The target was a DUF3846 domain-containing protein.

Target sequence: MGKMILIKTDNEVKELEYPDEGLKSWKKLKEHIGNRCELIEHVQPKRLYTEIGAGIEIKNVPGSKVSMLVDEEFYFHCDKTKLNKIASWLYETDRHGYPILGNALIIGEKYGNAGIEFCGMSEEQFDLVFPKLKELGKRFKDAGD

Starting minibinder sequence: MSEALRILLKLYDEAVKKAGSDEKRFRAVLELFKILARKYLSSEDDREYFAMVRLQARNEFGRKFGVFFLFFR

All structures and binding effects described here, however plausible, were computed rather than measured.

When Q56N was introduced into the starting design, predicted binding was greatly weakened. Gln56, in the binder's third helix, had only grazed target Ala114, Ile116 and Glu117, yet shortening it by one methylene left no reliable model of the complex. Such light contacts did not explain the loss. The starting design remained the baseline.

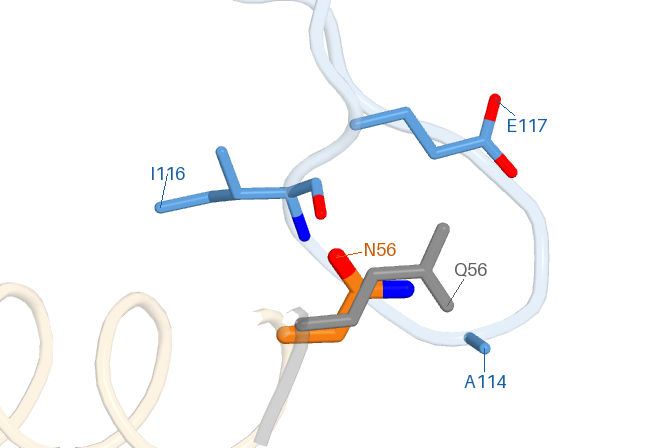
Q56N near target Ala114, Ile116 and Glu117, with the old side chain gray, the new one orange and target residues blue. Here and below, any dashes link polar atoms that lie close in one sampled model; the description keeps to bonds found in a majority of the models.

In the presence of E48D, modelled binding appeared greatly enhanced. Binder Glu48, in the third helix, had rested against target Trp26 and Lys27 and formed a salt bridge with Lys30. The shorter aspartate bridged both lysines and lay against Leu23 and Trp26. Binder Glu44 and Asp45 also gained salt bridges to this patch, suggesting a closer fit, although binder Arg58 and Leu70 lost contacts elsewhere. This design became the baseline.

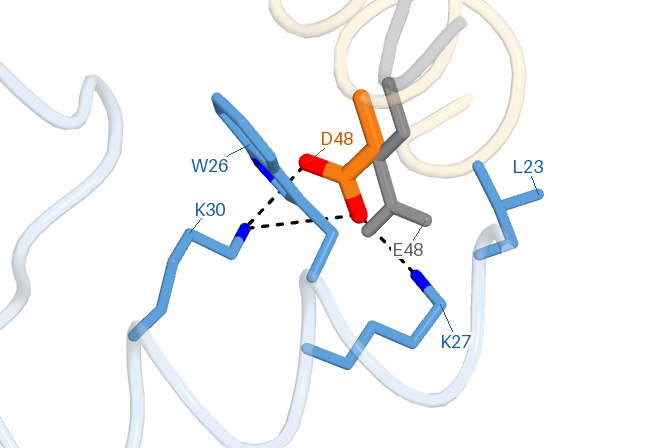
E48D beside target Leu23, Trp26, Lys27 and Lys30.

For the D48Q variant, predicted binding strength shrank sharply, and the binder could not be placed with confidence. Glutamine restored the longer side chain and removed the charge that had paired with target Lys27 and Lys30, a combination that may have suited the site poorly. Asp48 stayed.

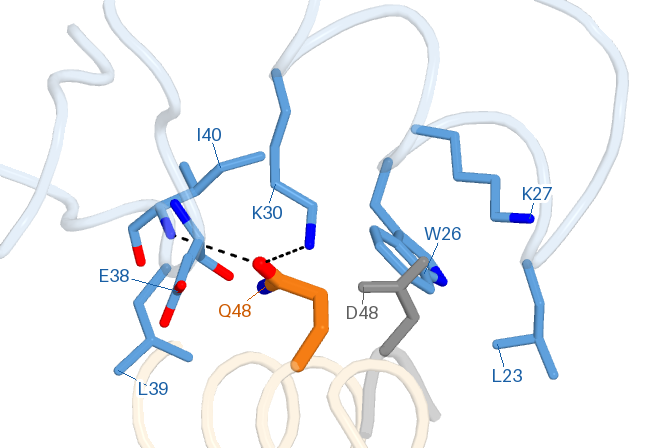
D48Q with target Leu23, Trp26, Lys27, Lys30 and Glu38 to Ile40.

Introducing R58K gave tighter predicted binding. In the third helix, binder Arg58 had leaned on target Glu41 and paired with its charge. Lysine formed salt bridges with both Glu41 and Glu72, while binder Leu70 settled against target Glu41, Val43 and Phe74. The smaller charged group probably fitted better between the two acids. The swap was carried forward.

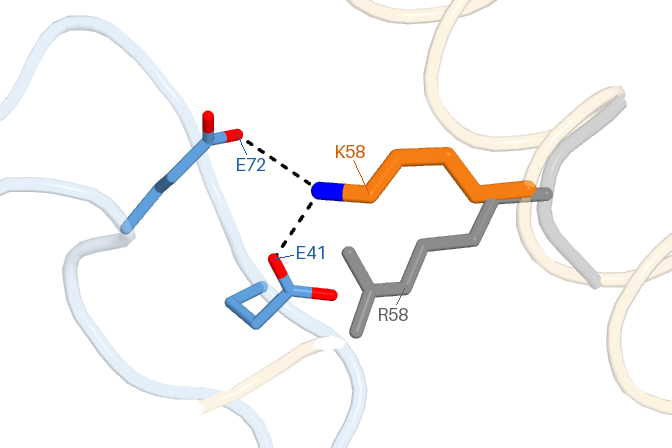
R58K with target Glu41 and Glu72.

When N59I was introduced into the baseline, computed binding declined steeply. Binder Asn59, in the third helix, had packed against target His42 and hydrogen-bonded to it, whereas the variant had no dependable bound arrangement. Isoleucine's branched, nonpolar side chain could not supply that bond, which may explain the loss. Asn59 was retained.

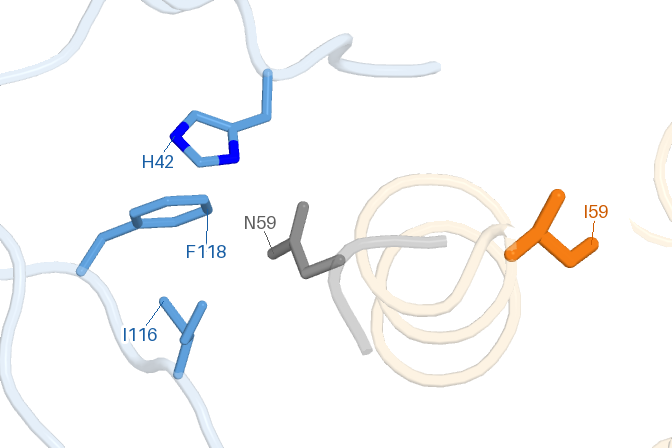
N59I laid onto the earlier design's pose, near target His42, Ile116 and Phe118.

Modelling of Y49I+F68D+F72N against the target placed it above the baseline. In the third helix, binder Ile49 packed against target Leu23, which tyrosine had only brushed. In the binder's terminal loop, Phe68 had skimmed target Gln44 and Phe72 had lacked a steady partner. Their replacements found tyrosines, with Asp68 touching and hydrogen-bonding to target Tyr91, and Asn72 hydrogen-bonding to target Tyr98. No single swap could be credited, and all three entered the baseline.

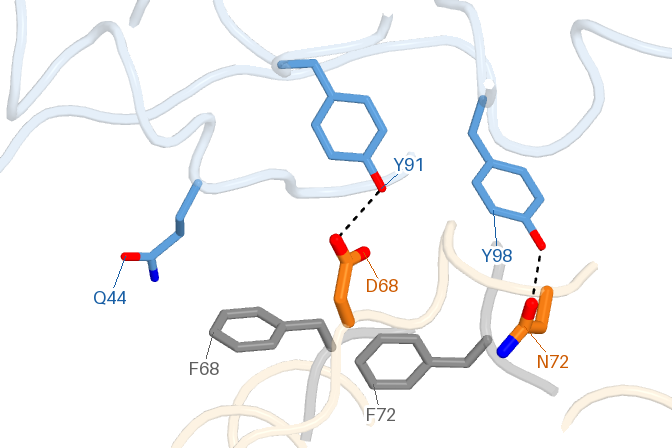
F68D+F72N with target Gln44, Tyr91 and Tyr98.

When Q56F was introduced, predicted binding was severely weakened. Binder Gln56 had made only glancing contact with target Ala114, but phenylalanine left no trustworthy pose. With both a smaller amide and a bulky ring faring badly, the position seemed more sensitive than its contacts could explain. Gln56 was kept.

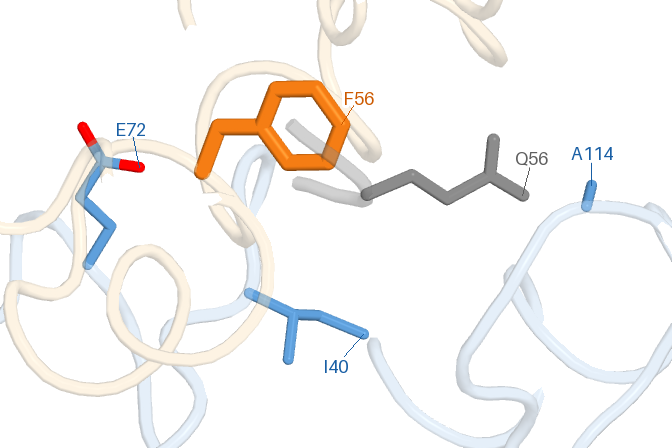
Q56F laid onto the earlier design's pose, near target Ile40, Glu72 and Ala114.

In the presence of R63M, modelled binding appeared essentially unaffected. Binder Arg63, late in the third helix, had lain against target Ile116, and methionine did the same. The positive charge therefore seemed dispensable, and the baseline stood.

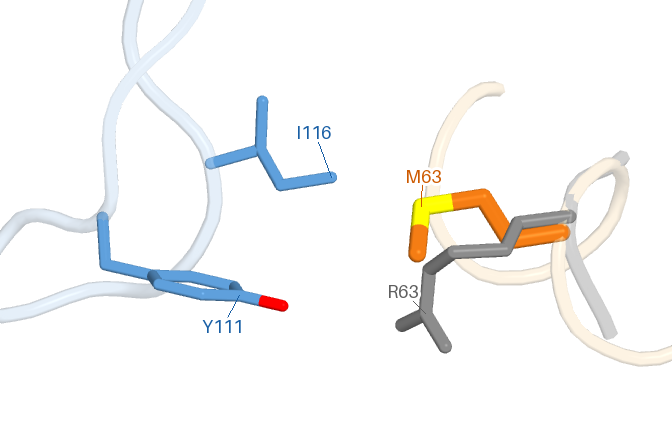
R63M beside target Tyr111 and Ile116.

For the I49L+R63N+F71K variant, predicted binding strength persisted. Binder Leu49 kept isoleucine's contact with target Leu23, while Asn63 gave up firm packing on target Ile116 and merely brushed it and Gln44. In the loop, binder Lys71 lay against target Tyr91, His96 and Tyr98 as phenylalanine had, perhaps using its long hydrocarbon stem. The positions looked tolerant, though opposing effects could have cancelled. None of the swaps was adopted.

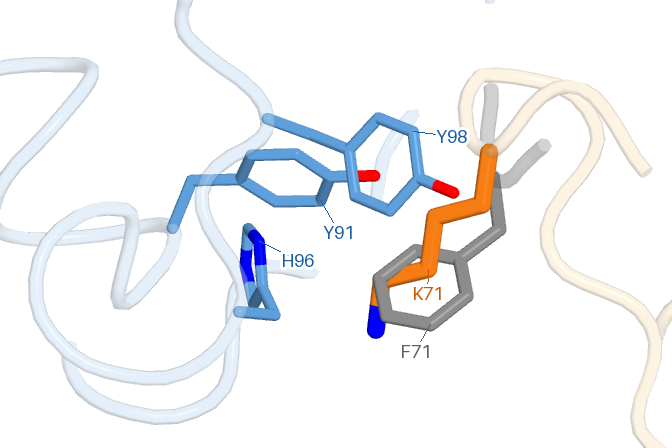
F71K with target Tyr91, His96 and Tyr98.

Introducing R63Y left predicted binding steady. Tyrosine kept arginine's contact with target Ile116, added packing against His42, Gln44 and Lys65, and hydrogen-bonded to Glu109. The wider footprint brought no clear benefit, so the baseline kept Arg63.

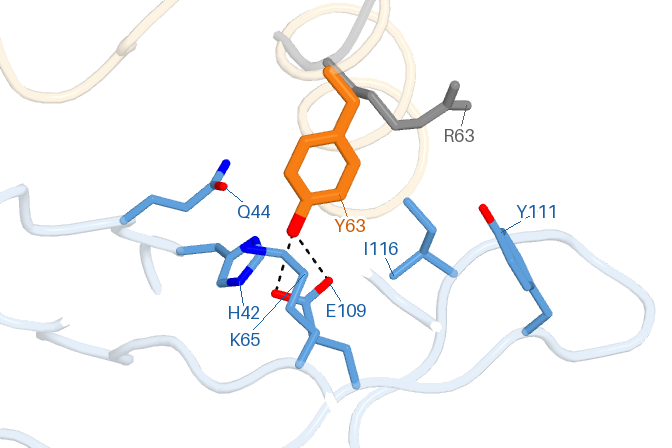
R63Y among target His42, Gln44, Lys65, Glu109, Tyr111 and Ile116.

When A51K was introduced into the baseline, computed binding declined sharply. Binder Ala51, in the third helix, had sat against target Trp26. Lysine kept that contact, reached target Leu39, and formed a salt bridge with Glu38 and a hydrogen bond to its backbone. However, binder Lys34 in the second helix lost its hold on target Leu39 and Glu73. The long, positive newcomer may have displaced it at a cost greater than the gains. Ala51 stayed.

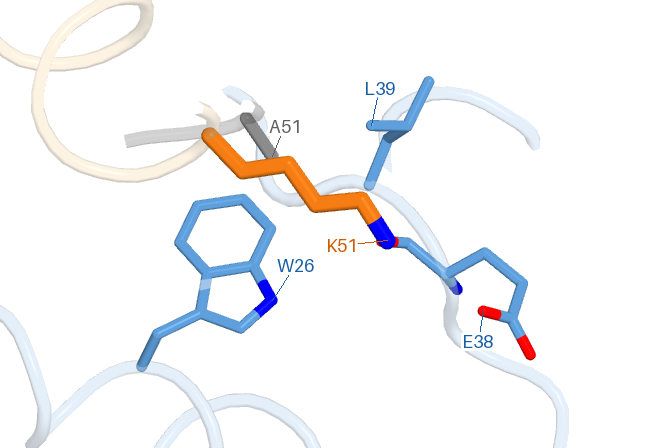
A51K beside target Trp26, Glu38 and Leu39.

Modelling of D48A+I49V+L55E placed it far below the baseline, with no credible bound pose. All three swaps lay in the binder's third helix. Alanine removed Asp48's salt bridges to target Lys27 and Lys30 and its hydrogen bond to Trp26, and valine trimmed the side chain facing target Leu23. Glutamate put a charge where binder Leu55 had nestled among target Trp26, Ile40 and Phe118. Burying an acid there was plausibly costly, but the effects could not be separated. The design was dropped.

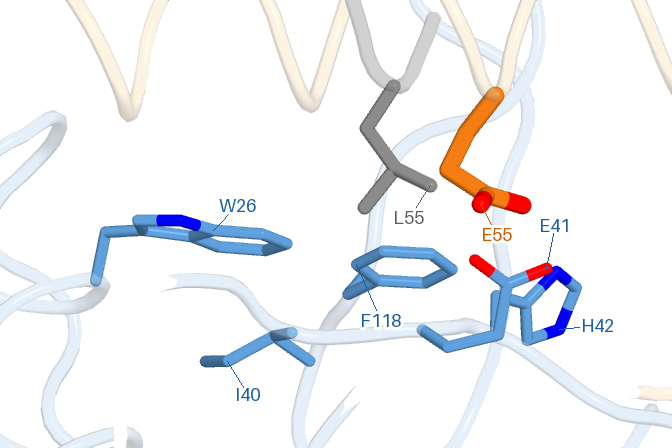
L55E with target Trp26, Ile40, Glu41, His42 and Phe118.

When D48I was introduced, predicted binding was left essentially unchanged. Isoleucine gave up aspartate's salt bridges and hydrogen bond but packed against target Leu23, Trp26 and Lys27. Nonpolar packing apparently could stand in for charge. Aspartate and isoleucine both had a shorter reach than the less favorable glutamate and glutamine, suggesting that length mattered here. Asp48 remained in the baseline.

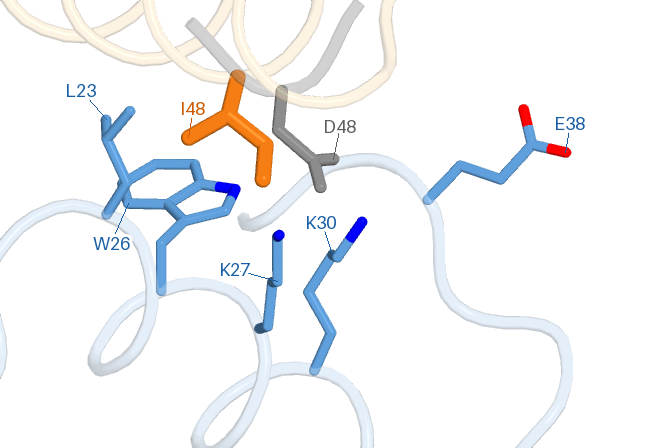
D48I with target Leu23, Trp26, Lys27, Lys30 and Glu38.

In the presence of R63K, modelled binding appeared about the same. Lysine exchanged arginine's packing against target Ile116 for a hydrogen bond to Tyr111, again pointing to a permissive position. The swap was not carried forward.

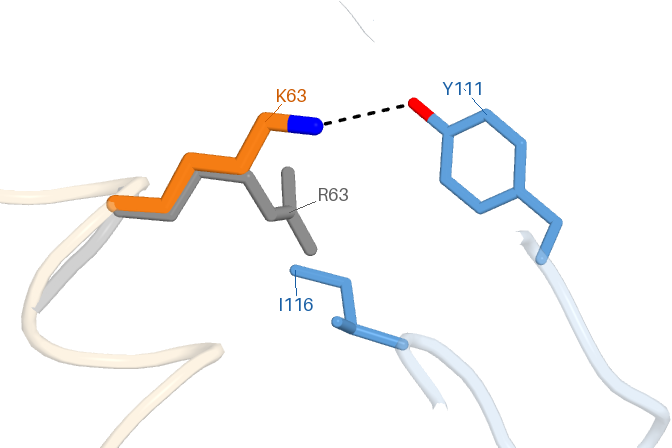
R63K beside target Tyr111 and Ile116.

For the R54T variant, predicted binding strength shrank greatly. Binder Arg54, in the third helix, had formed a salt bridge with target Glu72, whereas the short, neutral threonine made no lasting contact. Binder Lys34 switched from target Glu73 to Glu72, apparently without making up the loss. This acidic loop seemed to need a long, positive partner at binder position 54, and arginine was retained.

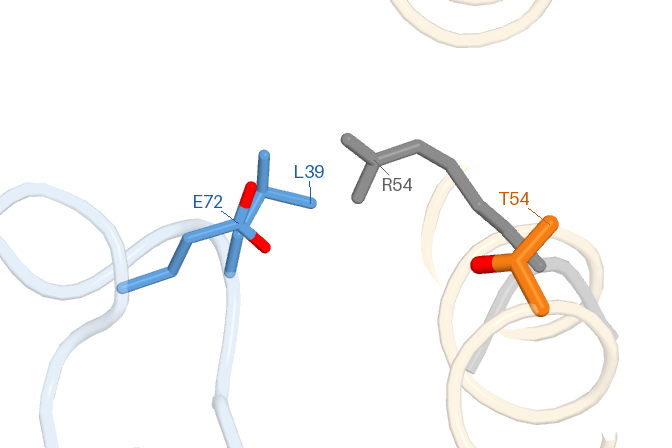
R54T near target Leu39 and Glu72.

Introducing F71T gave steady predicted binding. In the binder's loop, threonine still touched target Tyr91 and Tyr98, though it lacked phenylalanine's contact with His96. An aromatic ring thus seemed unnecessary here. The baseline was unchanged.

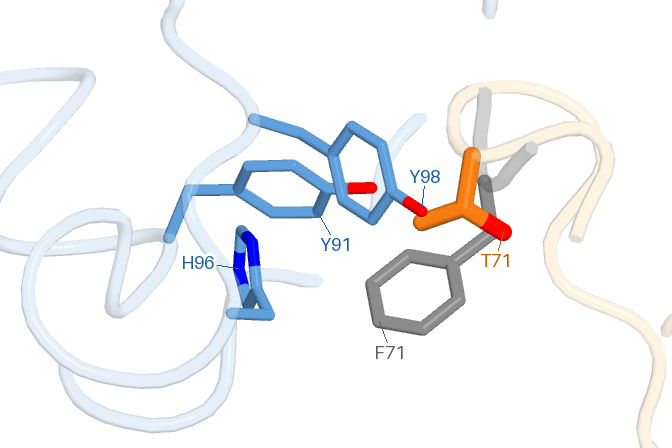
F71T with target Tyr91, His96 and Tyr98.

When E23P+Q56N+N72F was introduced into the baseline, computed binding declined. Binder position 23 had no steady target contact before or after, though proline may have strained the second helix. Binder Asn56 hydrogen-bonded to the backbone of target Ala114, a residue glutamine had only grazed. Binder Phe72 lost asparagine's hydrogen bond to target Tyr98, and binder Asp68 came away from target Tyr91. Q56N had been harmful alone in the starting design, but any of the three swaps could have contributed here, and none was kept.

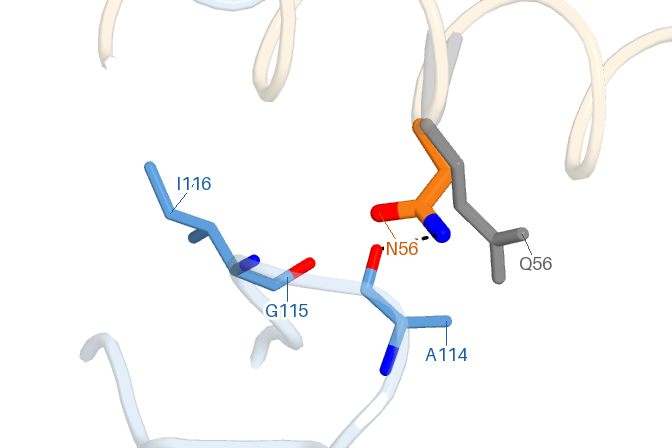
Q56N beside target Ala114, Gly115 and Ile116.

The best design overall carried E48D+Y49I+R58K+F68D+F72N. It was predicted to bind far better than the start, and its interface was modelled with confidence.

Final sequence: MSEALRILLKLYDEAVKKAGSDEKRFRAVLELFKILARKYLSSEDDRDIFAMVRLQAKNEFGRKFGVDFLFNR

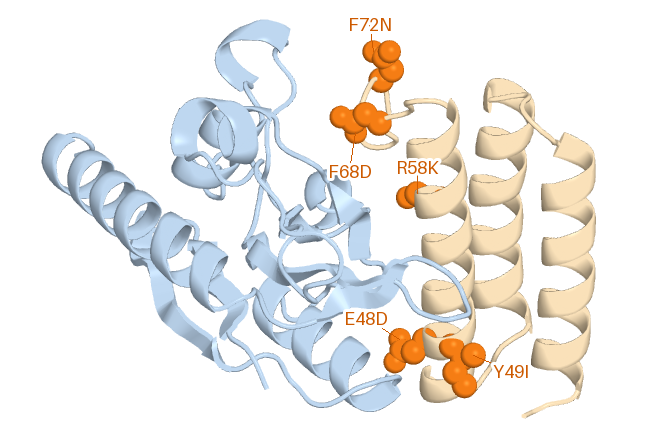
The whole final complex, with the target pale blue, the binder pale orange and side chains that differ from the start as orange spheres.

The predictions favored a binder whose third helix carried a nonpolar center flanked by complementary charges. Binder Ile49, Ala51, Met52 and Leu55 covered target Leu23, Trp26, Ile40 and Phe118. On one side, binder Glu44, Asp45 and Asp48 met target Lys27 and Lys30, with position 48 preferring a compact residue, either aspartate or isoleucine. On the other, binder Arg54 and Lys58 served the acidic patch of target Glu41 and Glu72, while Lys34 and Arg38 from the binder's second helix met the patch of target Glu38 and Glu73.

The models also favored keeping binder Asn59 for its hydrogen bond to target His42, and binder Gln56 for reasons the contacts left unclear. Small polar residues at binder loop positions 68 and 72 appeared to suit target Tyr91 and Tyr98, although they were tested only in combination. Binder positions 63 and 71 accepted varied side chains without gain. The swaps to avoid in the binder were glutamine or a return to glutamate at 48, lysine at 51, threonine at 54, asparagine or phenylalanine at 56, isoleucine at 59 and, less certainly, an acid at 55.